# Side-chain swaps in a minibinder for XisI

The target is the XisI protein from Bacteroidota.

Target sequence: MEKVKKYQKIILQVLEEYASIKSPFMPEVENLIIADTKNHHYQLVRMGWYKDRHVHYTVFHFDILDNKVWIQENRTDVKIDEELIEAGIAAKDICSGMEHPAMRRLVEGARA

Starting binder: MTRRERIELRQEYFIAFVEALAEAARERVPDATRDDVVALLLALAQSDGFPAPPSEPPGPDEPYAYGGISIEELAAMIERRLRQ

Structure prediction before any mutation:
């Protein structure tokens, strides 16, 4: 779908910008982009070593499902939904996977 | 401001937060180091369900905190880890 390809490009661009800036204090930790472009799962993962401590955790996880971008994980205090909108994703097409679907329908019904 | 510039500013805030926490930790354990701070924050960042590390300055009347945990409580956590 043309919308899906547009959103995929935006997601990867945003992830690349975050991945390009190195973490302070941790030169042996890398920012990895892991992308399943067939099923539309996109992650930014920090992986490596801080001194003798293993580092491995997901920073962002986005899915594209039903022509919408689902924010499934955000381990930052960044308002990543606002950044995705700024980058060109329609606000109505952003969904939070960290909120139960029943609560989403309640809010949408109130705005109708 | 560009997204890259915002990311860089967030890193500057995080560095300042680490320094503030290191100072608070040294009030409890004079030998506490920046490494002790980073080690705690990394352990928390990797914990399931724990909030994101701080990357924005607090409001004018708001103290430094991490996921609702005060800097004094974080310093106490560092002290406990060093005493194990």
């Amino acid at each position: 779908m043309e919308k899906v390809k547009k959103y995929q490009k935006i997601i990867l661009q945003v992830l690349e910008e975050y991945a390009s800036i190195k973490s302070p204090f941790m030169p042996e930790v890398e920012n990895l982009i892991i992308a399943d472009t067939k099923n539309h799962h996109y992650q930014l993962v920090r992986m490596g070593w801080y001194k003798d401590r293993h580092v491995h955790y997901t920073v962002f996880h986005f899915d594209i499902l039903d022509n919408k971008v689902w924010i499934q994980e955000n381990r930052t205090d960044v308002k990543i939904d606002e950044e995705l909108i700024e980058a060109g994703i329609a606000a109505k097409d952003i969904c939070s996977g960290m909120e139960h679907p029943a609560m989403r329908r309640l809010v949408e019904g109130a705005r109708a | 401001m560009t997204r890259r510039e915002r990311i860089e500013l967030r890193q500057e805030y995080f560095i300042a937060f680490v320094e503030a926490l290191a100072e608070a930790a040294r009030e409890r354990v004079p030998d506490a180091t920046r490494d002790d701070v980073v080690a705690l924050l990394l352990a928390l960042a990797q914990s399931d369900g724990f909030p994101a590390p701080p990357s924005e300055p607090p409001g004018p009347d708001e103290p430094y905190a991490y996921g609702g945990i005060s800097i004094e409580e974080l310093a106490a956590m560092i002290e406990r880890r060093l005493r194990q």

Every structure and binding outcome here is predicted, not measured.

## Trial 1: L42K, F50D, A52L

Problem: Would you expect L42K, F50D and A52L to help the binder engage XisI?

Solution: No, they should hinder it greatly, and no reliable complex emerges. Binder Leu42 originally rests against target Met26, Tyr50 and Val55, a nonpolar patch that probably suits lysine poorly, though the two loop swaps may share the blame. The starting design remains the parent, the best so far.

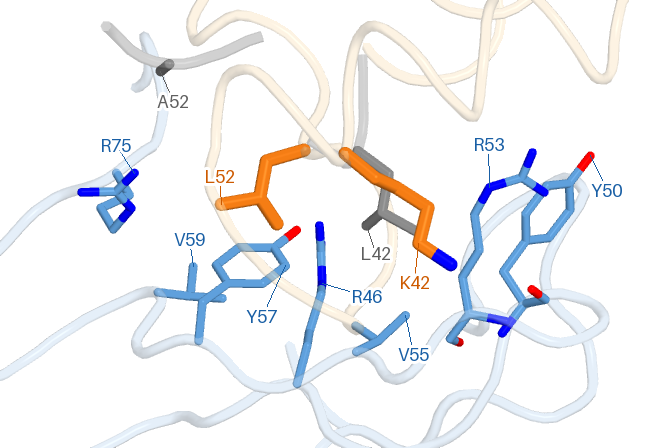
L42K and A52L overlaid on the parent's pose near target Tyr50, Val55 and Tyr57, with old side chains gray, new ones orange and target residues blue. The close-ups each come from a single predicted structure, whose polar contacts are dashed; the text counts only contacts that most of the models share.

## Trial 2: V38I, A39D, G59P

Problem: Is the binder improved by V38I, A39D and G59P?

Solution: It appears not; predicted binding is about the same. In binder helix 2, Ile38 keeps valine's contacts with target Phe25 and Tyr50, while Asp39 adds a backbone hydrogen bond to target Arg53. Binder loop position 59 makes no lasting contact either way. The parent stays.

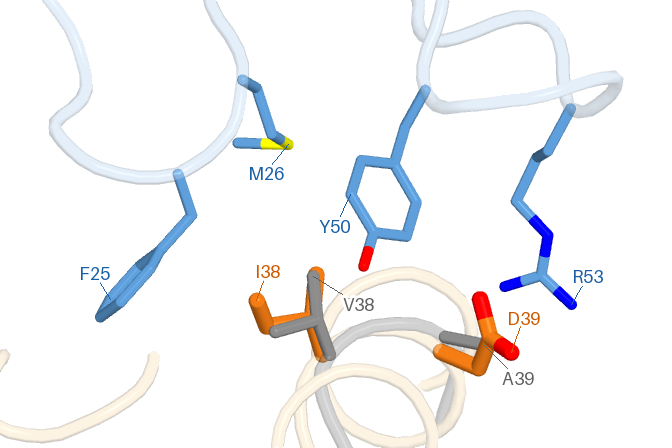
V38I and A39D beside target Phe25, Tyr50 and Arg53.

## Trial 3: R10K, D35I, S47Y

Problem: Do R10K, D35I and S47Y weaken or strengthen binding?

Solution: They weaken predicted binding sharply, leaving the binder's placement uncertain. The parent's Arg10 forms a salt bridge with target Asp77, its Asp35 hydrogen-bonds to target Tyr50, and its Ser47 makes a backbone hydrogen bond to target Arg75. Disturbing any of these could matter. The parent stays.

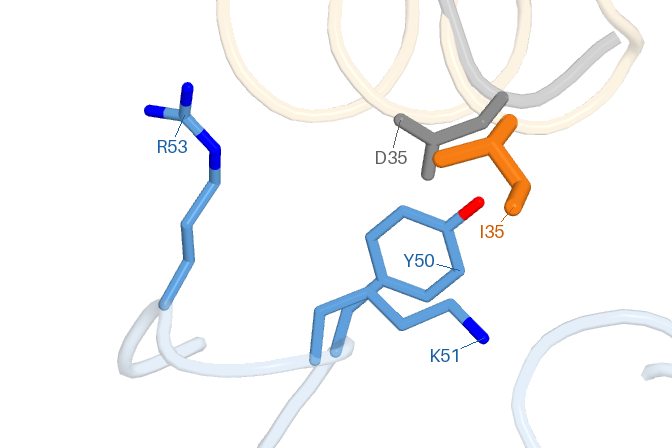
D35I beside target Tyr50, Lys51 and Arg53.

## Trial 4: R6P, I7R, I15V

Problem: Any binding penalty from R6P, I7R and I15V?

Solution: Yes, a penalty is predicted. Binder Pro6 forfeits salt bridges to target Glu83 and Glu86 and may distort helix 1. Binder Arg7 trades contact with target Tyr18 for a hydrogen bond to Ser20, while binder Val15 keeps isoleucine's partners. The binder shifts, and its Arg3 loses target Val14 and Glu17. The parent stays.

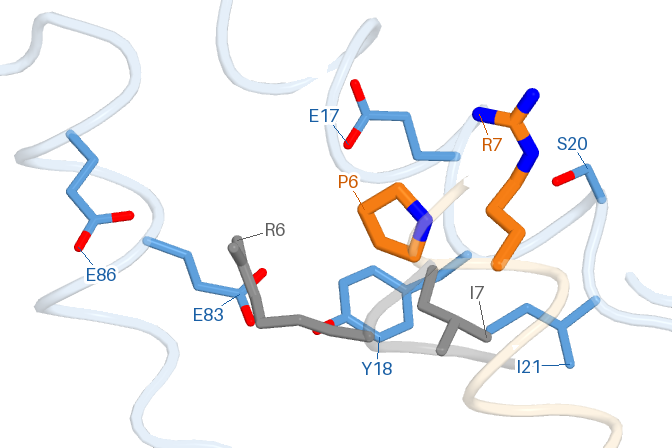
I7R and R6P beside target Tyr18, Ser20, Glu83 and Glu86.

## Trial 5: E8R, A45I, E56S

Problem: Are E8R, A45I and E56S likely to hurt the interaction?

Solution: No, they are predicted to help. In binder helix 2, Ile45 offers target Tyr57 more nonpolar surface than alanine. The other swaps only graze the target, but removing negative charge may suit its acidic residues nearby. Binder Arg4 also gains a salt bridge to target Glu16. Credit cannot be divided, and all three carry forward.

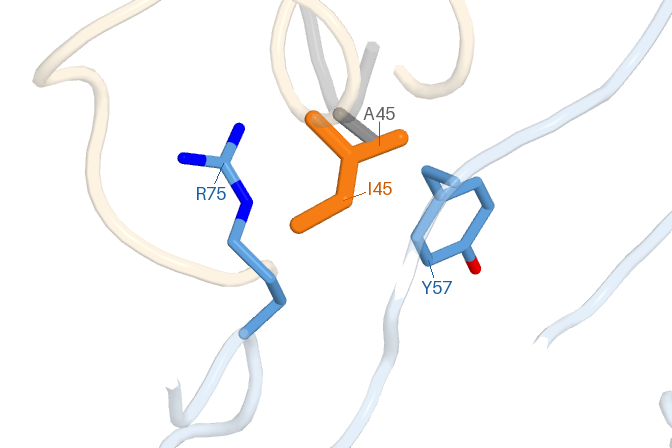
A45I beside target Tyr57 and Arg75.

## Trial 6: R3Y, R8L, I15V

Problem: Would you expect R3Y, R8L and I15V to aid engagement?

Solution: No, predicted engagement suffers badly, with no dependable bound arrangement. The parent's Arg3 pairs with target Glu17, Glu83 and Glu86, salt bridges that neutral tyrosine cannot form. That is the likeliest cause, though the other helix 1 swaps may contribute. The parent stays.

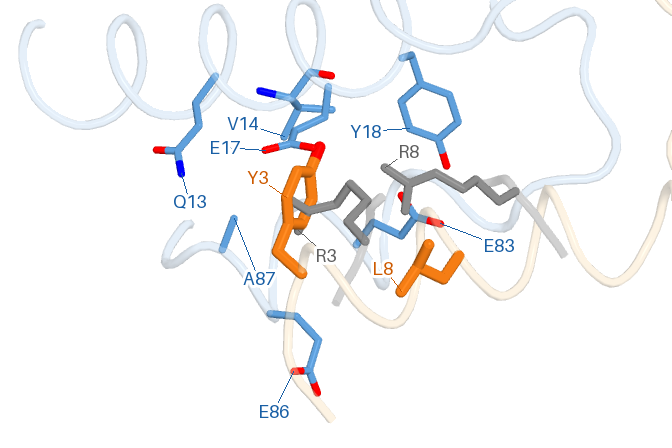
R3Y and R8L with target Glu17, Glu83 and Glu86.

## Trial 7: I7R, F14M

Problem: Do I7R and F14M improve the binder?

Solution: It appears not; modelled binding is much worse. Binder Arg7 gains a salt bridge to target Glu17, but binder Arg3 loses packing there, suggesting the arginines compete. Binder Met14 only brushes target Phe25, whereas phenylalanine lies against both it and Pro24. The parent stays.

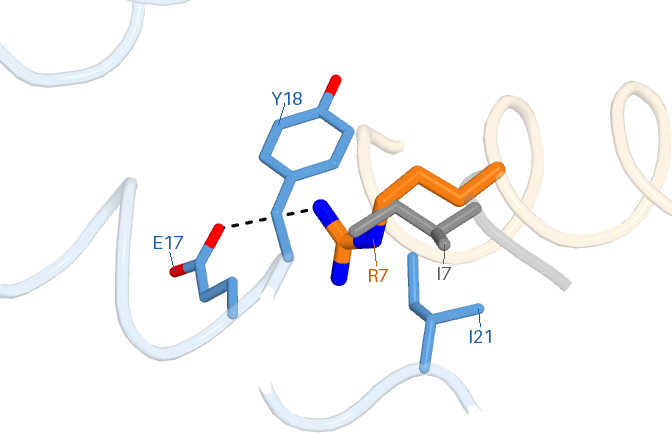
I7R beside target Glu17, Tyr18 and Ile21.

## Trial 8: R4H, R10Y

Problem: Do R4H and R10Y strengthen or weaken binding?

Solution: They greatly weaken computed binding. Binder His4 loses arginine's salt bridge to target Glu16 and hydrogen bond to Ser20. Binder Tyr10 still meets target Val78 but loses the bridge to Asp77. Packing alone seems a poor substitute for positive charge on helix 1. The parent stays.

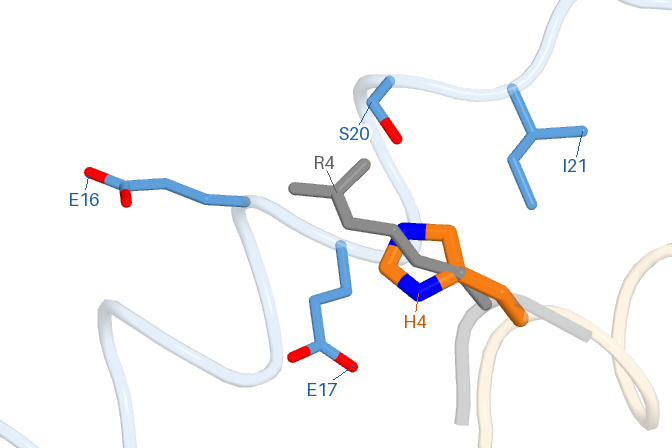
R4H beside target Glu16, Glu17 and Ser20.

## Trial 9: R4G, R81E

Problem: Is there a binding cost to R4G and R81E?

Solution: Yes, a cost is predicted. Binder Gly4 gives up the bonds to target Glu16 and Ser20 and may loosen its helix. R81E, in helix 3, removes a like charge near target Arg53, but any relief is apparently outweighed. The parent stays.

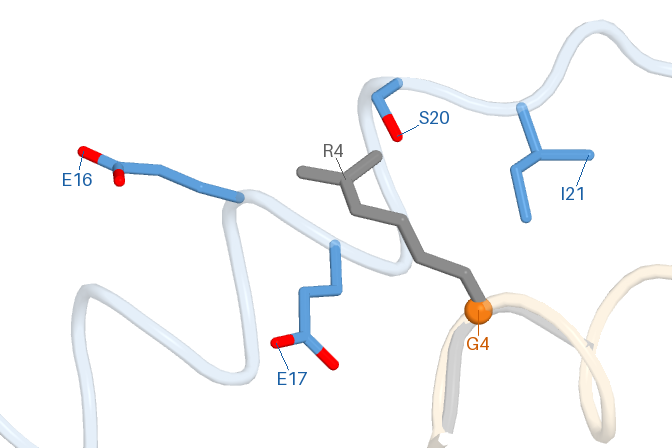
R4G beside target Glu16, Glu17 and Ser20.

## Trial 10: R3H, S55R

Problem: Are R3H and S55R likely to harm the interaction?

Solution: Yes, the predicted harm is large. Binder His3 hydrogen-bonds to target Glu17 and Glu83, but this shorter, mostly neutral side chain forms no salt bridges. In the binder's loop, Arg55 keeps the backbone bond to target Asp77 but loses the one from serine's hydroxyl. The parent stays.

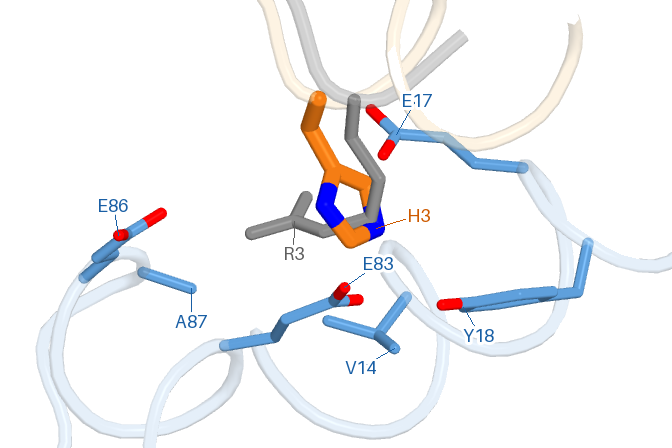
R3H beside target Glu17, Glu83 and Glu86.

## Trial 11: V38I, A52L

Problem: Would you expect V38I and A52L to help the binder engage?

Solution: Yes, they are expected to help. Binder Leu52 leaves target Thr76 to nestle against Tyr57, Val59 and Arg75, pairing backbones with the last. Binder Ile38 keeps the same partners, so leucine's longer nonpolar reach is the likelier explanation. Its presence in trial 1 shows how companion swaps can obscure an effect. Both carry forward.

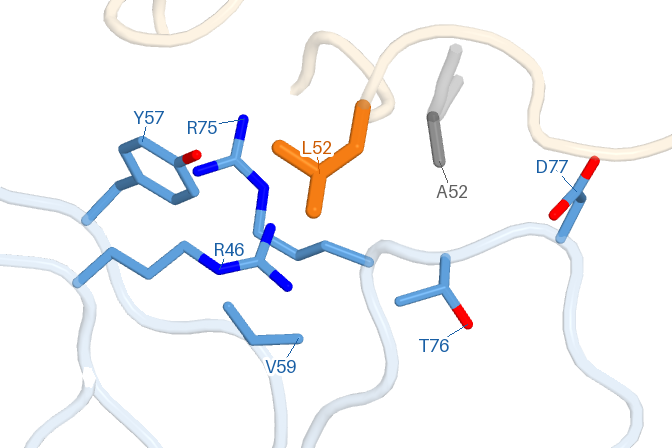
A52L beside target Tyr57, Val59 and Arg75.

## Trial 12: R34S, I45Y, L52D

Problem: Is the binder improved by R34S, I45Y and L52D?

Solution: It appears not; predicted binding falls steeply. Binder Asp52 loses leucine's contacts and meets only target Thr76, consistent with a preference for nonpolar bulk here. Binder Ser34 no longer reaches target Phe25, and binder Tyr45 adds packing against target Arg75 without rescuing the design. The parent stays.

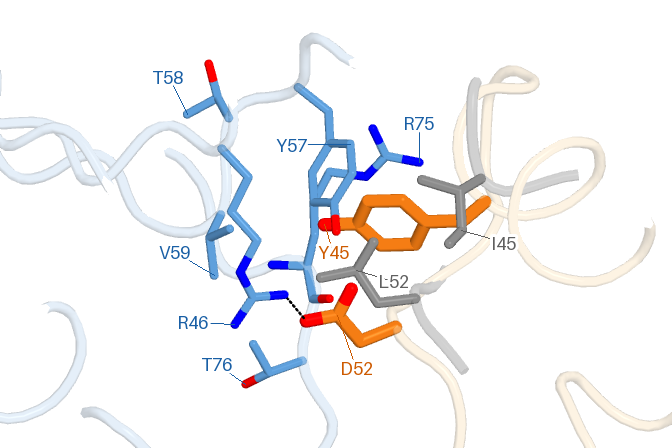
L52D and I45Y beside target Tyr57, Val59, Arg75 and Thr76.

## Trial 13: I45L, Q46N, S56D

Problem: Do I45L, Q46N and S56D weaken or strengthen binding?

Solution: They weaken modelled binding severely. Binder Asn46, one carbon shorter than glutamine, loses hydrogen bonds to the backbone of target His54 and His56. Binder Asp56 loses the bonds that serine makes to target Asp77 in this parent, plausibly through repulsion. Binder Leu45 retains isoleucine's partners. The parent stays.

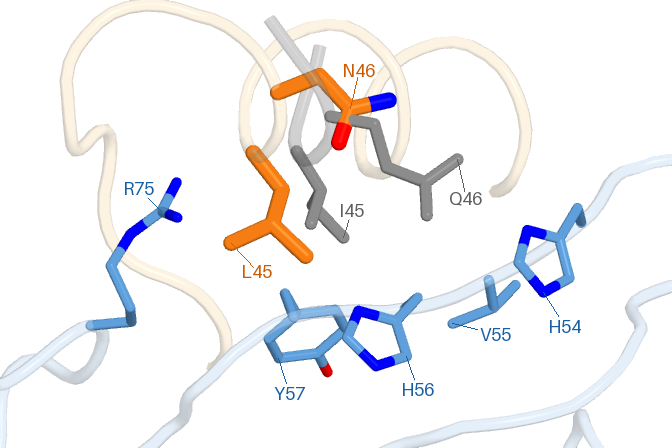
I45L and Q46N beside target His54, His56 and Tyr57.

## Trial 14: A39D, F50W

Problem: Any binding penalty from A39D and F50W?

Solution: None; the prediction is a gain. Binder Asp39 forms a salt bridge with target Lys51 and a backbone hydrogen bond to Arg53. In the binder's loop, Trp50 preserves a backbone bond to target Arg75. The bridge, absent when A39D appears in trial 2, may explain the gain, but tryptophan could contribute too. Both carry forward.

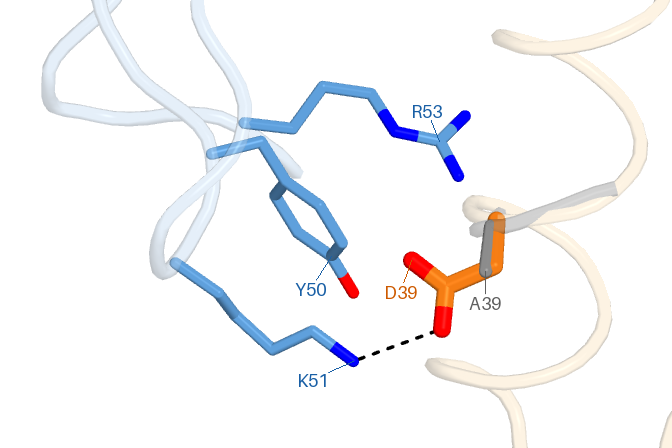
A39D beside target Tyr50, Lys51 and Arg53.

## Trial 15: F14A, D39A, I45A

Problem: Are F14A, D39A and I45A likely to hurt the interaction?

Solution: Yes, they are predicted to hurt it badly. Trimming to methyl groups costs binder position 14 its packing against target Pro24 and Phe25, position 39 its bonds to target Lys51 and Arg53, and position 45 its packing against target Tyr57. Binder Asp35 takes over the lysine salt bridge, apparently too little to compensate. The parent stays.

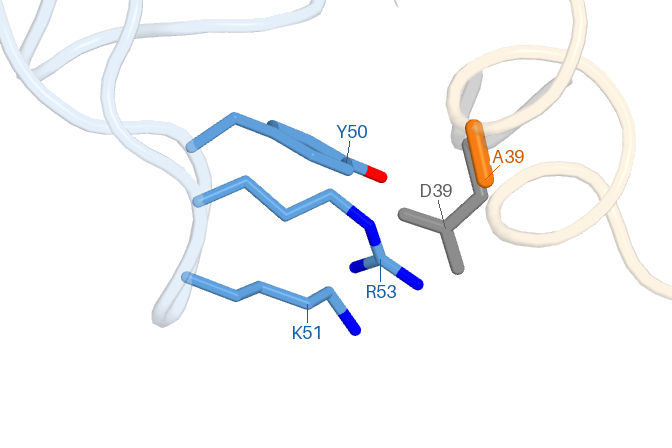
D39A beside target Tyr50, Lys51 and Arg53.

## Trial 16: F14P, I45E

Problem: Would you expect F14P and I45E to aid engagement?

Solution: No, computed engagement is far poorer, and the binder cannot be placed reliably. Binder Pro14 removes an aromatic ring and probably kinks helix 1, while Glu45 puts charge where isoleucine covers target Tyr57. Either could be responsible. The parent stays.

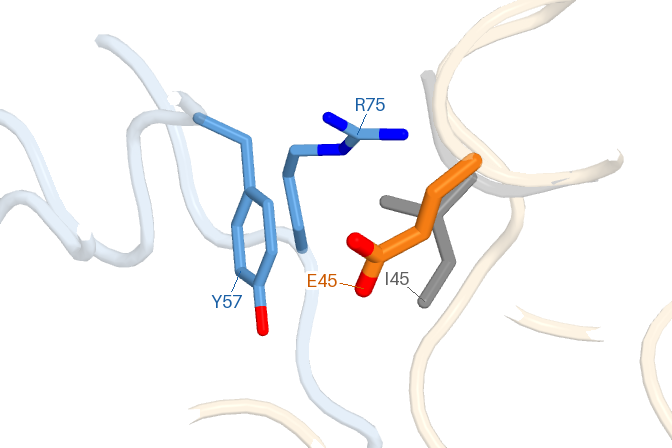
I45E overlaid on the parent's pose beside target Tyr57 and Arg75.

## Trial 17: L9A, D35E, G67A

Problem: Is the binder improved by L9A, D35E and G67A?

Solution: It appears so; predicted binding strengthens. The contacts do not explain why. Binder Glu35 loses aspartate's hydrogen bond to target Tyr50, and binder positions 9 (helix 1) and 67 (a loop) make no persistent target contact before or after. All three carry forward.

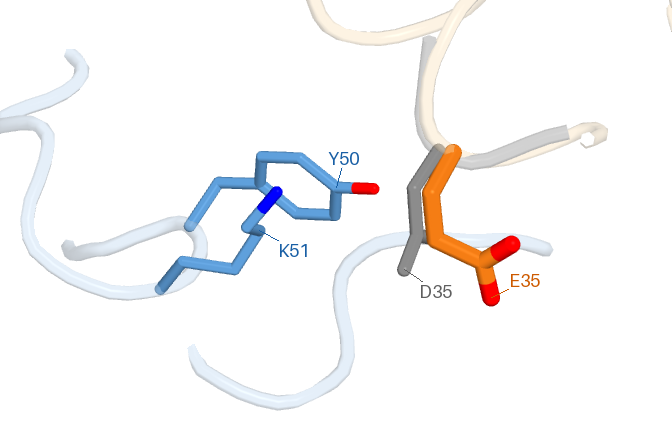
D35E beside target Tyr50 and Lys51.

## What XisI wants from a binder

The best design comes from trial 17 and is predicted to bind far better than the start. It carries E8R, L9A, D35E, V38I, A39D, A45I, F50W, A52L, E56S and G67A.

Final binder: MTRRERIRARQEYFIAFVEALAEAARERVPDATREDVIDLLLALIQSDGWPLPPSSPPGPDEPYAYAGISIEELAAMIERRLRQ

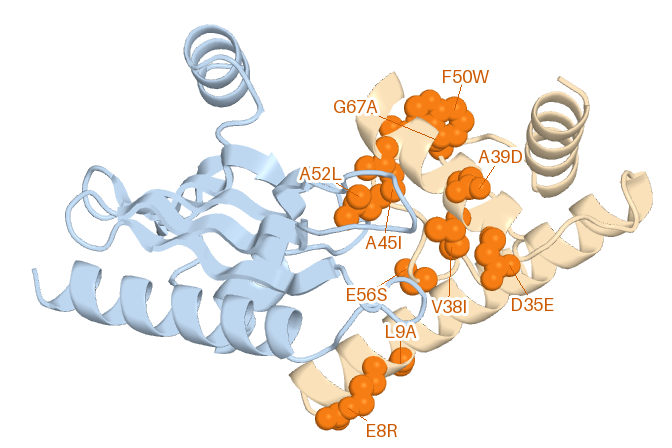
The final complex, with the target pale blue, the binder pale orange and side chains that differ from the start as orange spheres.

The predictions favor arginines at binder positions 3, 4, 6 and 10, facing target Glu17, Asp77, Glu83 and Glu86. They also favor nonpolar cover, with binder Ile7 against target Tyr18 and Ile21, and binder Phe14, Ile15, Ile38 and Leu42 across the target's Pro24, Phe25, Met26 and Tyr50 patch. Aliphatic Ile45 and Leu52 on the binder suit target Tyr57. Among polar contacts, they favor binder Asp39 opposite target Lys51, binder Gln46 reaching the target backbone, and binder serines 55 and 56 beside target Asp77.

Because the swaps come in groups, each preference is an inference. Taken together, the predictions argue against removing the helix 1 arginines, putting proline in that helix, shortening binder Phe14 or Gln46, and placing charge at binder positions 7, 42, 45 or 52.